A minibinder against an HPr-rel-A system PqqD family protein

The starting design is an 80-residue minibinder that lays a helix and a short strand, with its flanking loops, against an HPr-rel-A system PqqD family protein from Pseudomonadota. All structures and binding effects described here are computed, and none is measured.

Target sequence: MALPRFSALPASALKRVSLGGLEAIYHVPSGITHLLAEPVPDLLDALAQLPPGESVTPAQVLALVAERFDIVGDEPGEAPEAVVAERLAELGALGLVVIARDA

Starting binder: SIKYNYEIEIVGSVKINGKEYYGAIAPYEDDPDSYYVEIFDEDGYVVVDNNGNEPVIKDKDEAIRIAKELLKVYEEWFSR

The two are predicted to dock like this:
């Protein structure tokens, strides 16, 4: 199976606001609001900066954000790429990013 | 559907388009020093999903602030 790639939802599918340390993200299609912490908002911003329809791997997302942020996992010593991959997979499960496997 | 436990604390309300919304906090069952935030409507439907990877809020006053701020955000997002 090819590694998953990720791309942004259309901007119209989300409402986003910073709550100072957390971001509230309303998913228009489902009507559900999510409260998400760093680095998730930065991951979403990185995907949103890509050309429309472009999908990227977790390693490519990490490269886009690593110059600005330290990516810290839930456990000491967790590799930053693995943290990014886990967060992107979780966002995909919530419907907040698009997962592509054959692009 | 609404999920109450006896530890939920309502911290504010707002009326949006004739419907009342409530902001609340509650301690996590498995970690009572940590809090989650809820918004629910007058019919008892929870509109914020804290499942999955929602951040753990370790400060009660911060949880209260977030719940109140999210309630204001709902008014801004959905008032017409």
């Amino acid at each position: 199976m090819a590694l998953p790639r990720f791309s942004a939802l259309p901007a119209s599918a989300l409402k986003r606001v910073s709550l100072g340390g957390l971001e509230a993200i309303y998913h228009v299609p489902s009507g559900i609001t999510h409260l998400l912490a760093e680095p998730v908002p930065d991951l979403l911003d990185a995907l949103a900066q890509l050309p429309p329809g472009e999908s990227v791997t977790p390693a490519q997302v990490l490269a886009l954000v690593a110059e600005r942020f330290d990516i810290v996992g839930d456990e000491p010593g967790e590799a930053p790429e693995a943290v990014v991959a886990e967060r992107l997979a979780e966002l995909g499960a919530l419907g907040l990013v698009v997962i592509a496997r054959d692009a | 559907s609404i999920k109450y436990n006896y530890e939920i604390e309502i911290v504010g309300s707002v009326k949006i388009n004739g419907k009342e919304y409530y902001g609340a906090i509650a301690p996590y069952e498995d970690d009572p020093d940590s809090y989650y935030v809820e918004i629910f409507d007058e019919d008892g439907y929870v509109v914020v999903d804290n499942n999955g990877n929602e951040p753990v809020i370790k400060d009660k006053d911060e949880a209260i602030r977030i719940a109140k701020e999210l309630l204001k955000v709902y008014e801004e997002w959905f008032s017409r």

On the binder's helix, W77 lies across target K15, R16, V17, A24 and Y26, and Y74 hydrogen-bonds to target T33. Binder V47 and D49 pair with the backbone of T33, while other binder side chains cover target L19, L22 and L35. Each variant is compared with the baseline, the best design so far, which at first is this one.

For N51V, predicted binding to the target is much lower. The asparagine on the binder's short strand has no steady contact, whereas valine reaches target L94. Binder D49 gains a backbone hydrogen bond to target L35, and binder Y74 loses its bond to target T33. These contacts do little to explain so large a drop, and the baseline stands.

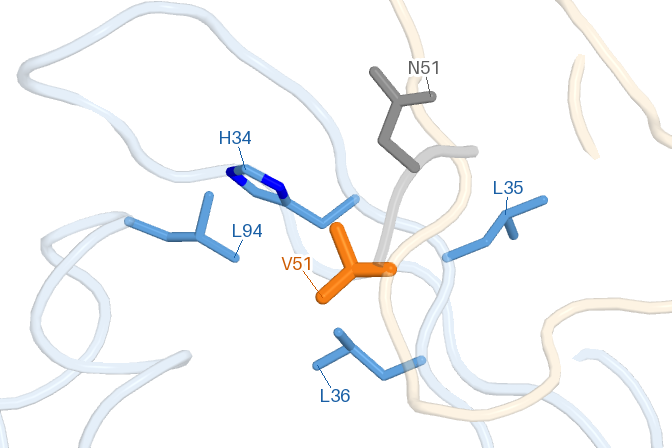
N51V near target H34, L35, L36 and L94, with the old binder laid onto the new pose, the old side chain gray, the new one orange and target residues blue. The close-ups each come from a single predicted structure, whose polar contacts are dashed; a bond that most other predictions lack is treated as absent in the text.

In the N51V, Y74F, W77F variant, predicted recognition of the target is improved over the baseline. The pose shifts. V51 now nestles among target H34, L36 and L94, and its backbone pairs with target L35 and A37. On the helix, F74 still touches target T33 without the hydroxyl bond, and the smaller F77 keeps most of the tryptophan's patch while adding T33. Since N51V alone fares badly, one or both helix mutations probably let the strand seat more fully. All three are carried forward.

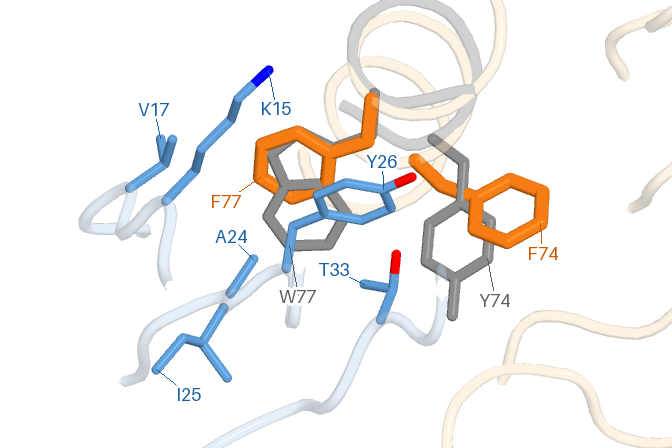
W77F and Y74F near target K15, V17, A24, Y26 and T33, with the old binder laid onto the new pose.

The D49N, E62M, F77Y variant is predicted to be less able to bind. N49 adds backbone pairing with target T33, and M62 gives up only a faint touch on target G20. Y77 keeps target K15 and Y26 but loses V17, A24 and T33, perhaps because its hydroxyl suits that largely nonpolar patch poorly. Backbone bonds to target A37 and E38 also go.

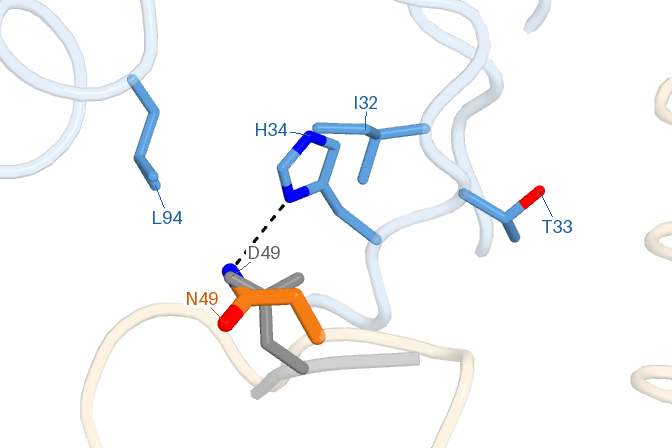
D49N beside target I32, T33, H34 and L94.

Introduced together, L70I, F77L and R80E are a large setback for predicted binding, and no reliable pose emerges. In the baseline, L70 covers target L19 and L35, and F77 spans the patch around target Y26. Reshaping both may cost more than is gained by removing the positive R80 from beside target K15.

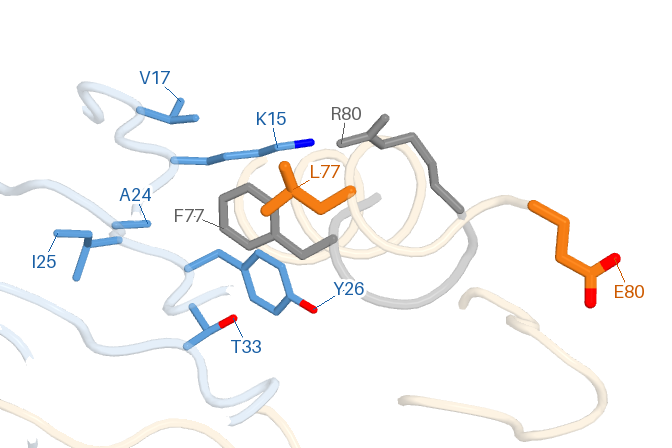
F77L and R80E with target K15, V17, A24, Y26 and T33.

For V48Q, F77I and F78S, predicted binding is much lower, again without a dependable pose. Glutamine puts a polar group where valine rests against target T33, H34 and L35, and isoleucine replaces the broad ring at 77. Binder F78 has no steady contact to lose. The individual effects cannot be separated.

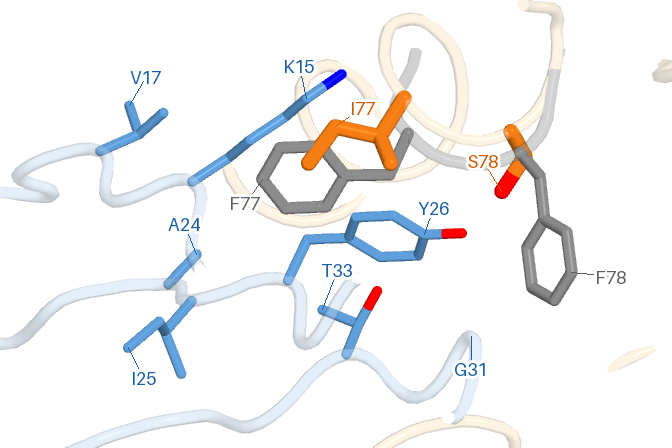
F77I and F78S with target K15, V17, Y26, G31 and T33.

In the N50V, L70N, F77S variant, modelled recognition is far poorer than in the baseline. V50 firms up a marginal contact with target L35. However, S77 reaches only target Y26, and N70 sets a polar amide against target L19 and L35, which offer it no side-chain hydrogen bonds. Binder contacts with target H34 also fall away.

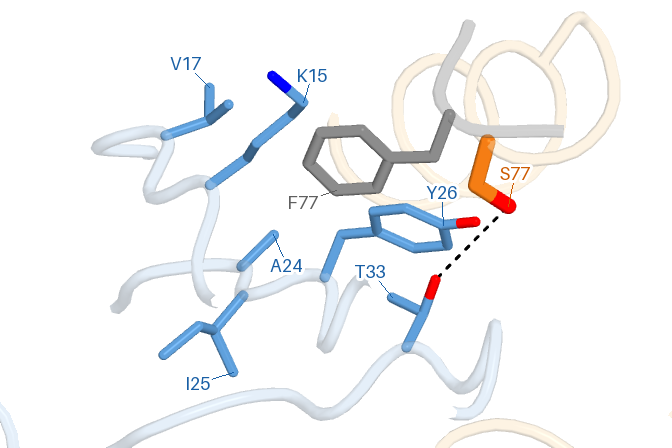
F77S with target K15, V17, A24, Y26 and T33.

The N53K variant is expected to be less able to bind. From a binder loop, N53 hydrogen-bonds to the backbone of target E38 and V72 and to R87, while lying against G73 and D74. Lysine trades this network for a salt bridge to D74. A short amide that both donates and accepts hydrogen bonds seems to suit this site better than a long charged chain.

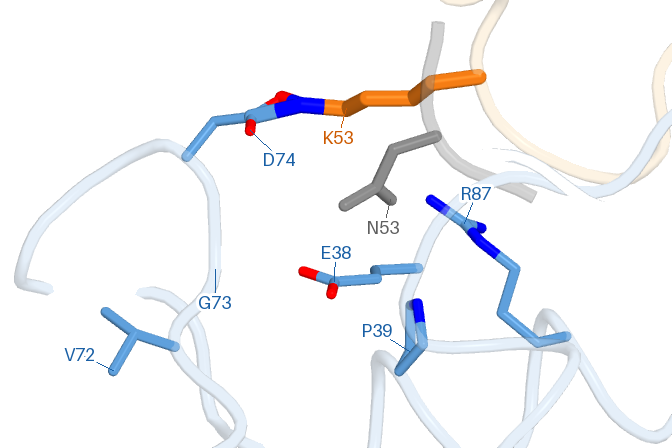
N53K among target E38, V72, G73, D74 and R87.

Taken together, N50L, F77V and R80M are roughly neutral for predicted binding. V77 retains only target Y26, but L50 settles against target L35, and M80 reaches Y26 while removing the like charge near target K15. These gains may offset the lost ring, which is evidently dispensable in some combinations. The baseline stays.

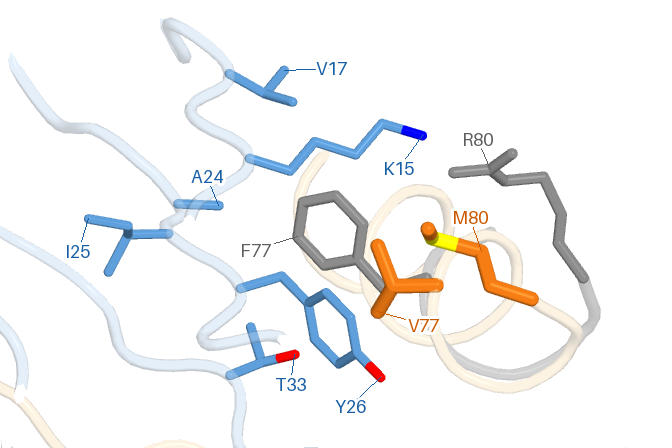
F77V and R80M near target K15, V17, A24 and Y26.

For V37L, V73E and F77A, predicted binding is much lower, and the binder cannot be placed with confidence. Binder V37 only grazes target L35 in the baseline. Likelier causes are the glutamate, which puts a charge where valine meets target V17, and the alanine, which strips away the neighbouring ring.

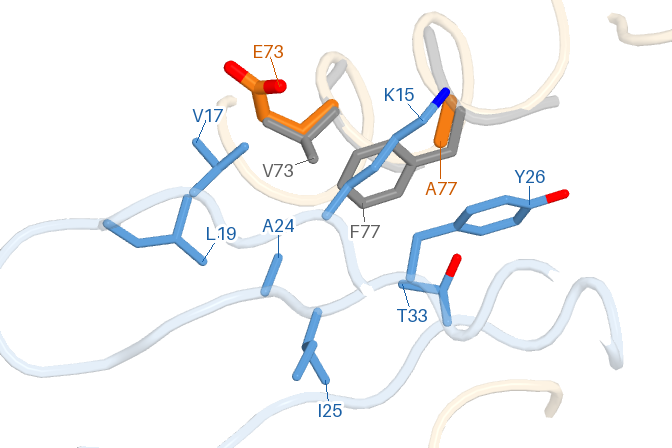
F77A and V73E near target K15, V17, L19 and Y26, with the variant laid onto the earlier design's pose.

In the P55V variant, predicted recognition is improved. Proline and valine at this loop position both touch target L22, so the contacts do not explain the gain. Valine may fit the leucine better, or free the backbone from the constraint of proline's ring. P55V joins the baseline.

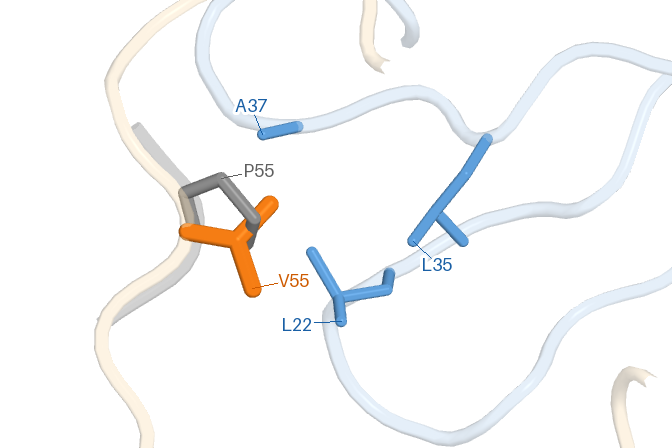
P55V beside target L22, L35 and A37.

The N53P, V73T, R80Q variant is predicted to be far less able to bind. Proline has neither a side-chain amide nor a backbone NH, and of the asparagine's partners it keeps only target R87, without the hydrogen bond. T73 still meets target V17, though with a more polar group, and Q80 just brushes target K15. The lost loop network is a plausible cause.

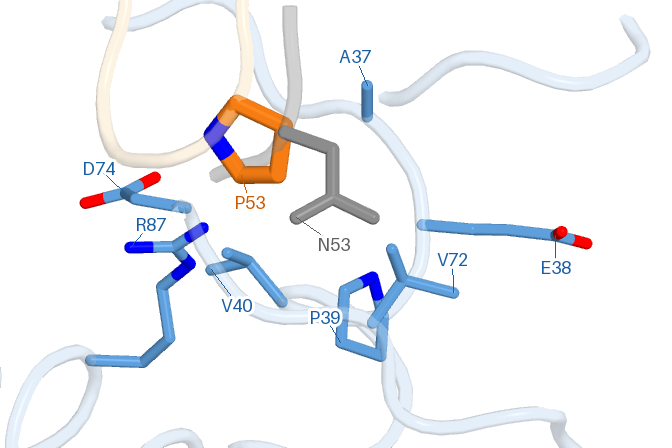
N53P among target A37, E38, V72, D74 and R87.

Introduced together, N53W, I57M and E69W are a large predicted setback. On the helix, W69 extends the glutamate's contact with target L19 to V17 and L35. But W53 finds no steady partner, M57 loses a faint touch on target L22, and binder V48 comes away from target H34 and L35. Added bulk on the helix apparently cannot make up for these losses.

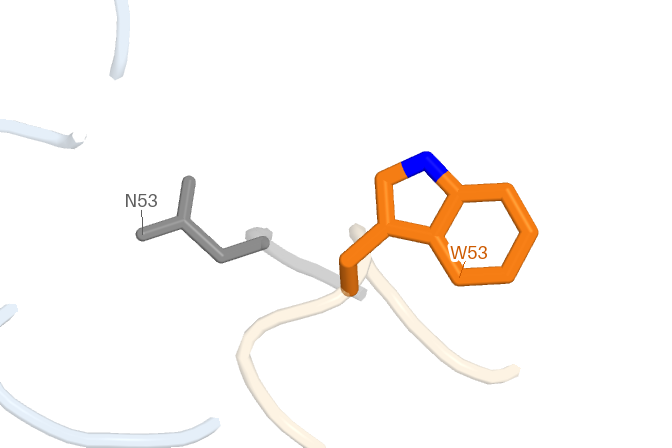
N53W, with the old binder laid onto the new pose and no target residue close enough to draw.

For D49T, E69R and F78H, predicted binding is higher. T49 gives up the aspartate's contacts with target H34 but pairs with the backbone of T33 as well as L35, in keeping with threonine's preference for strands. R69, like the glutamate, leans on target L19. H78 meets target Y26 and hydrogen-bonds to T33, where phenylalanine had no steady contact. The credit cannot be divided, and all three enter the baseline.

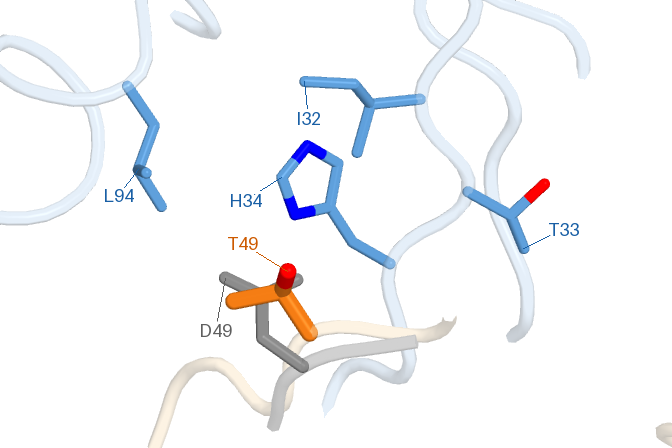
D49T beside target I32, T33, H34 and L94.

In the N53M variant, modelled recognition is poorer. Methionine touches target R87 but makes none of the asparagine's hydrogen bonds, and neighbouring binder E54 loses its backbone bond to target D74. As with lysine, this single mutation suggests that the site favors the compact amide.

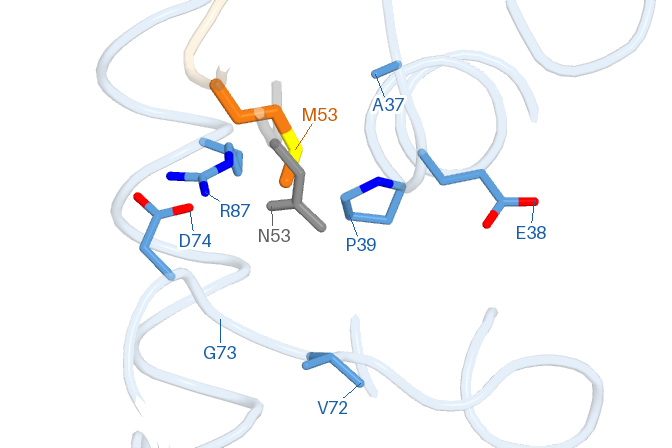
N53M among target E38, V72, G73, D74 and R87.

The N53S, V73I, F77L variant is expected to be much less able to bind. Serine is polar but seems too short, only skimming target A37, E38 and R87. I73 adds target L19 to its contact with V17, while L77 keeps just K15 and Y26 of the ring's patch. Both the loop and the end of the helix lose contact.

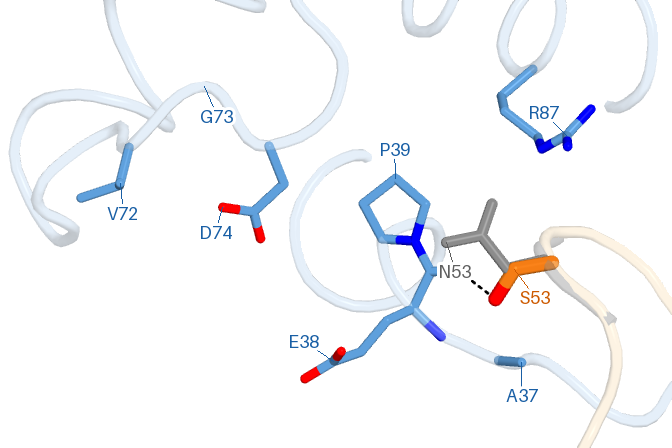
N53S among target A37, E38, V72, D74 and R87.

Introduced together, V47M, E54D and F77L are a setback for predicted binding. M47, like valine, hardly reaches target T33. D54 keeps the backbone bond to target D74 but brings its own negative charge close to that aspartate. L77 again loses target V17, A24, I25 and T33. Either of these two changes could contribute.

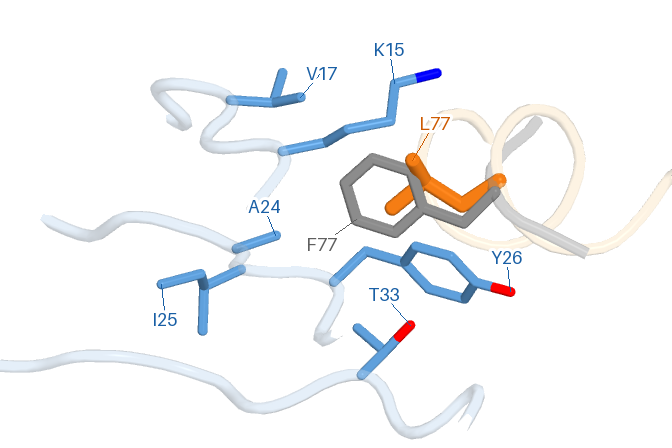
F77L with target K15, V17, A24, I25, Y26 and T33.

For T49I, predicted binding is about steady. Isoleucine, also beta-branched and suited to strands, preserves the pairing with target T33 and L35 and adds contact with H34. The backbone pairing seems to matter more here than the threonine hydroxyl. T49 is retained.

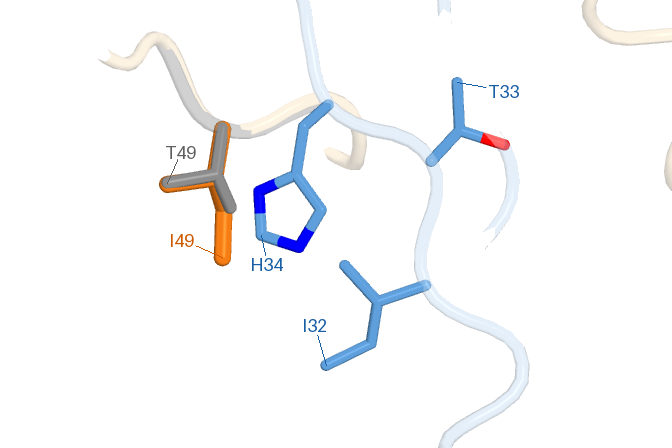
T49I beside target I32, T33 and H34.

In the V51I, E54D, F77W variant, predicted recognition roughly equals that of the baseline. I51 meets the same target residues as valine, H34, L36, L91 and L94, and W77 covers the same patch as phenylalanine. D54 again sits near target D74. Its tolerance here points toward F77L as the likelier liability in the V47M, E54D, F77L variant. The baseline is unchanged.

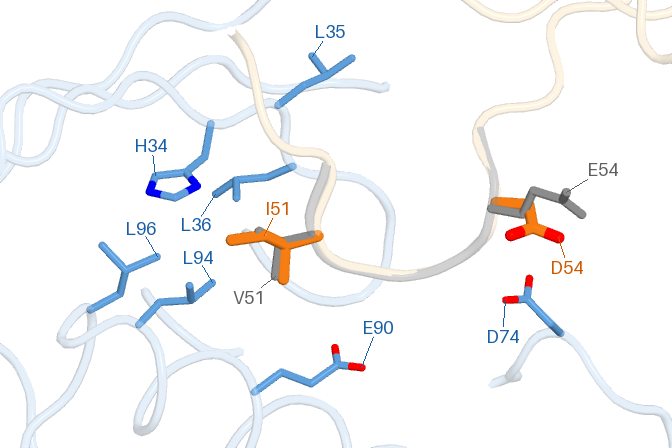
V51I and E54D near target H34, L36, D74 and L94.

The N53K, V55Y, H78Y variant is predicted to be far less able to bind. Y55 spreads from target L22 to L35 and A37, and Y78 keeps the histidine's contacts while adding a hydrogen bond to the backbone of target G31. K53, however, holds only target E38. Lysine is already unfavorable alone, although the tyrosines may share the blame.

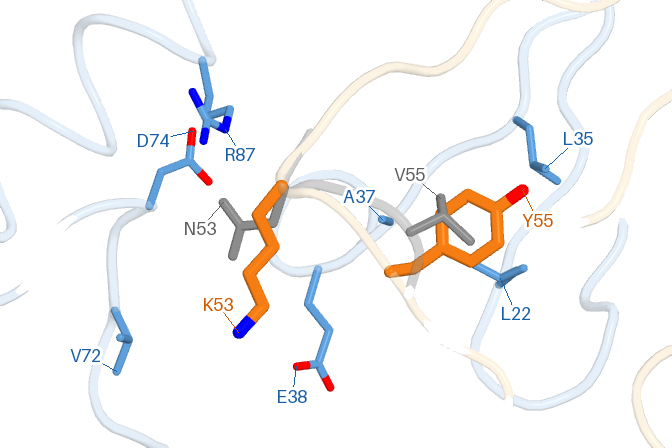
N53K and V55Y near target L22, L35, A37, E38, D74 and R87.

The best design overall carries D49T, N51V, P55V, E69R, Y74F, W77F and F78H. Its predicted binding is far better than that of the starting design, and its interface is modelled with confidence.

Final binder: SIKYNYEIEIVGSVKINGKEYYGAIAPYEDDPDSYYVEIFDEDGYVVVTNVGNEVVIKDKDEAIRIAKRLLKVFEEFHSR

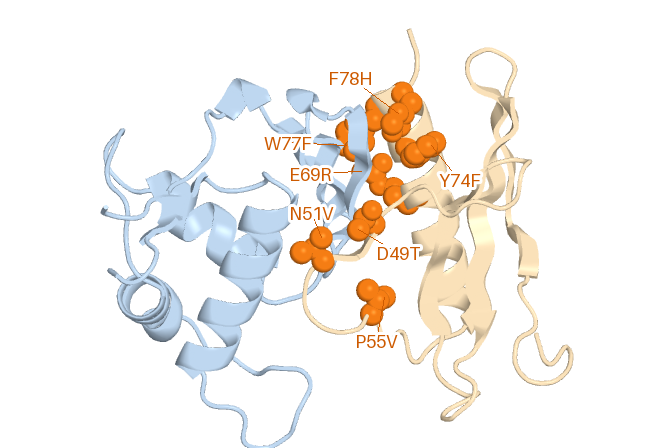
The whole final complex, with the target pale blue, the binder pale orange and side chains that differ from the start as orange spheres.

Against this target, the predictions favor a binder strand that pairs with the backbone of target T33, L35 and A37. It does well with threonine or isoleucine at 49 and with valine or isoleucine at 51, facing target L36, L91 and L94, though the valine pays off only alongside the helix mutations. In the following loop, the predictions favor asparagine at 53, linking target E38, V72 and R87, and valine at 55 against target L22.

On the helix, they favor phenylalanine at 77 over the patch around target V17, A24 and Y26, with tryptophan tolerated in the improved design. The best design also has phenylalanine at 74 and histidine at 78, both beside target T33. They argue against replacing binder N53 and, less firmly because the mutations come in groups, against shrinking 77 without compensating contacts or placing polar side chains at binder positions 48, 70 and 73.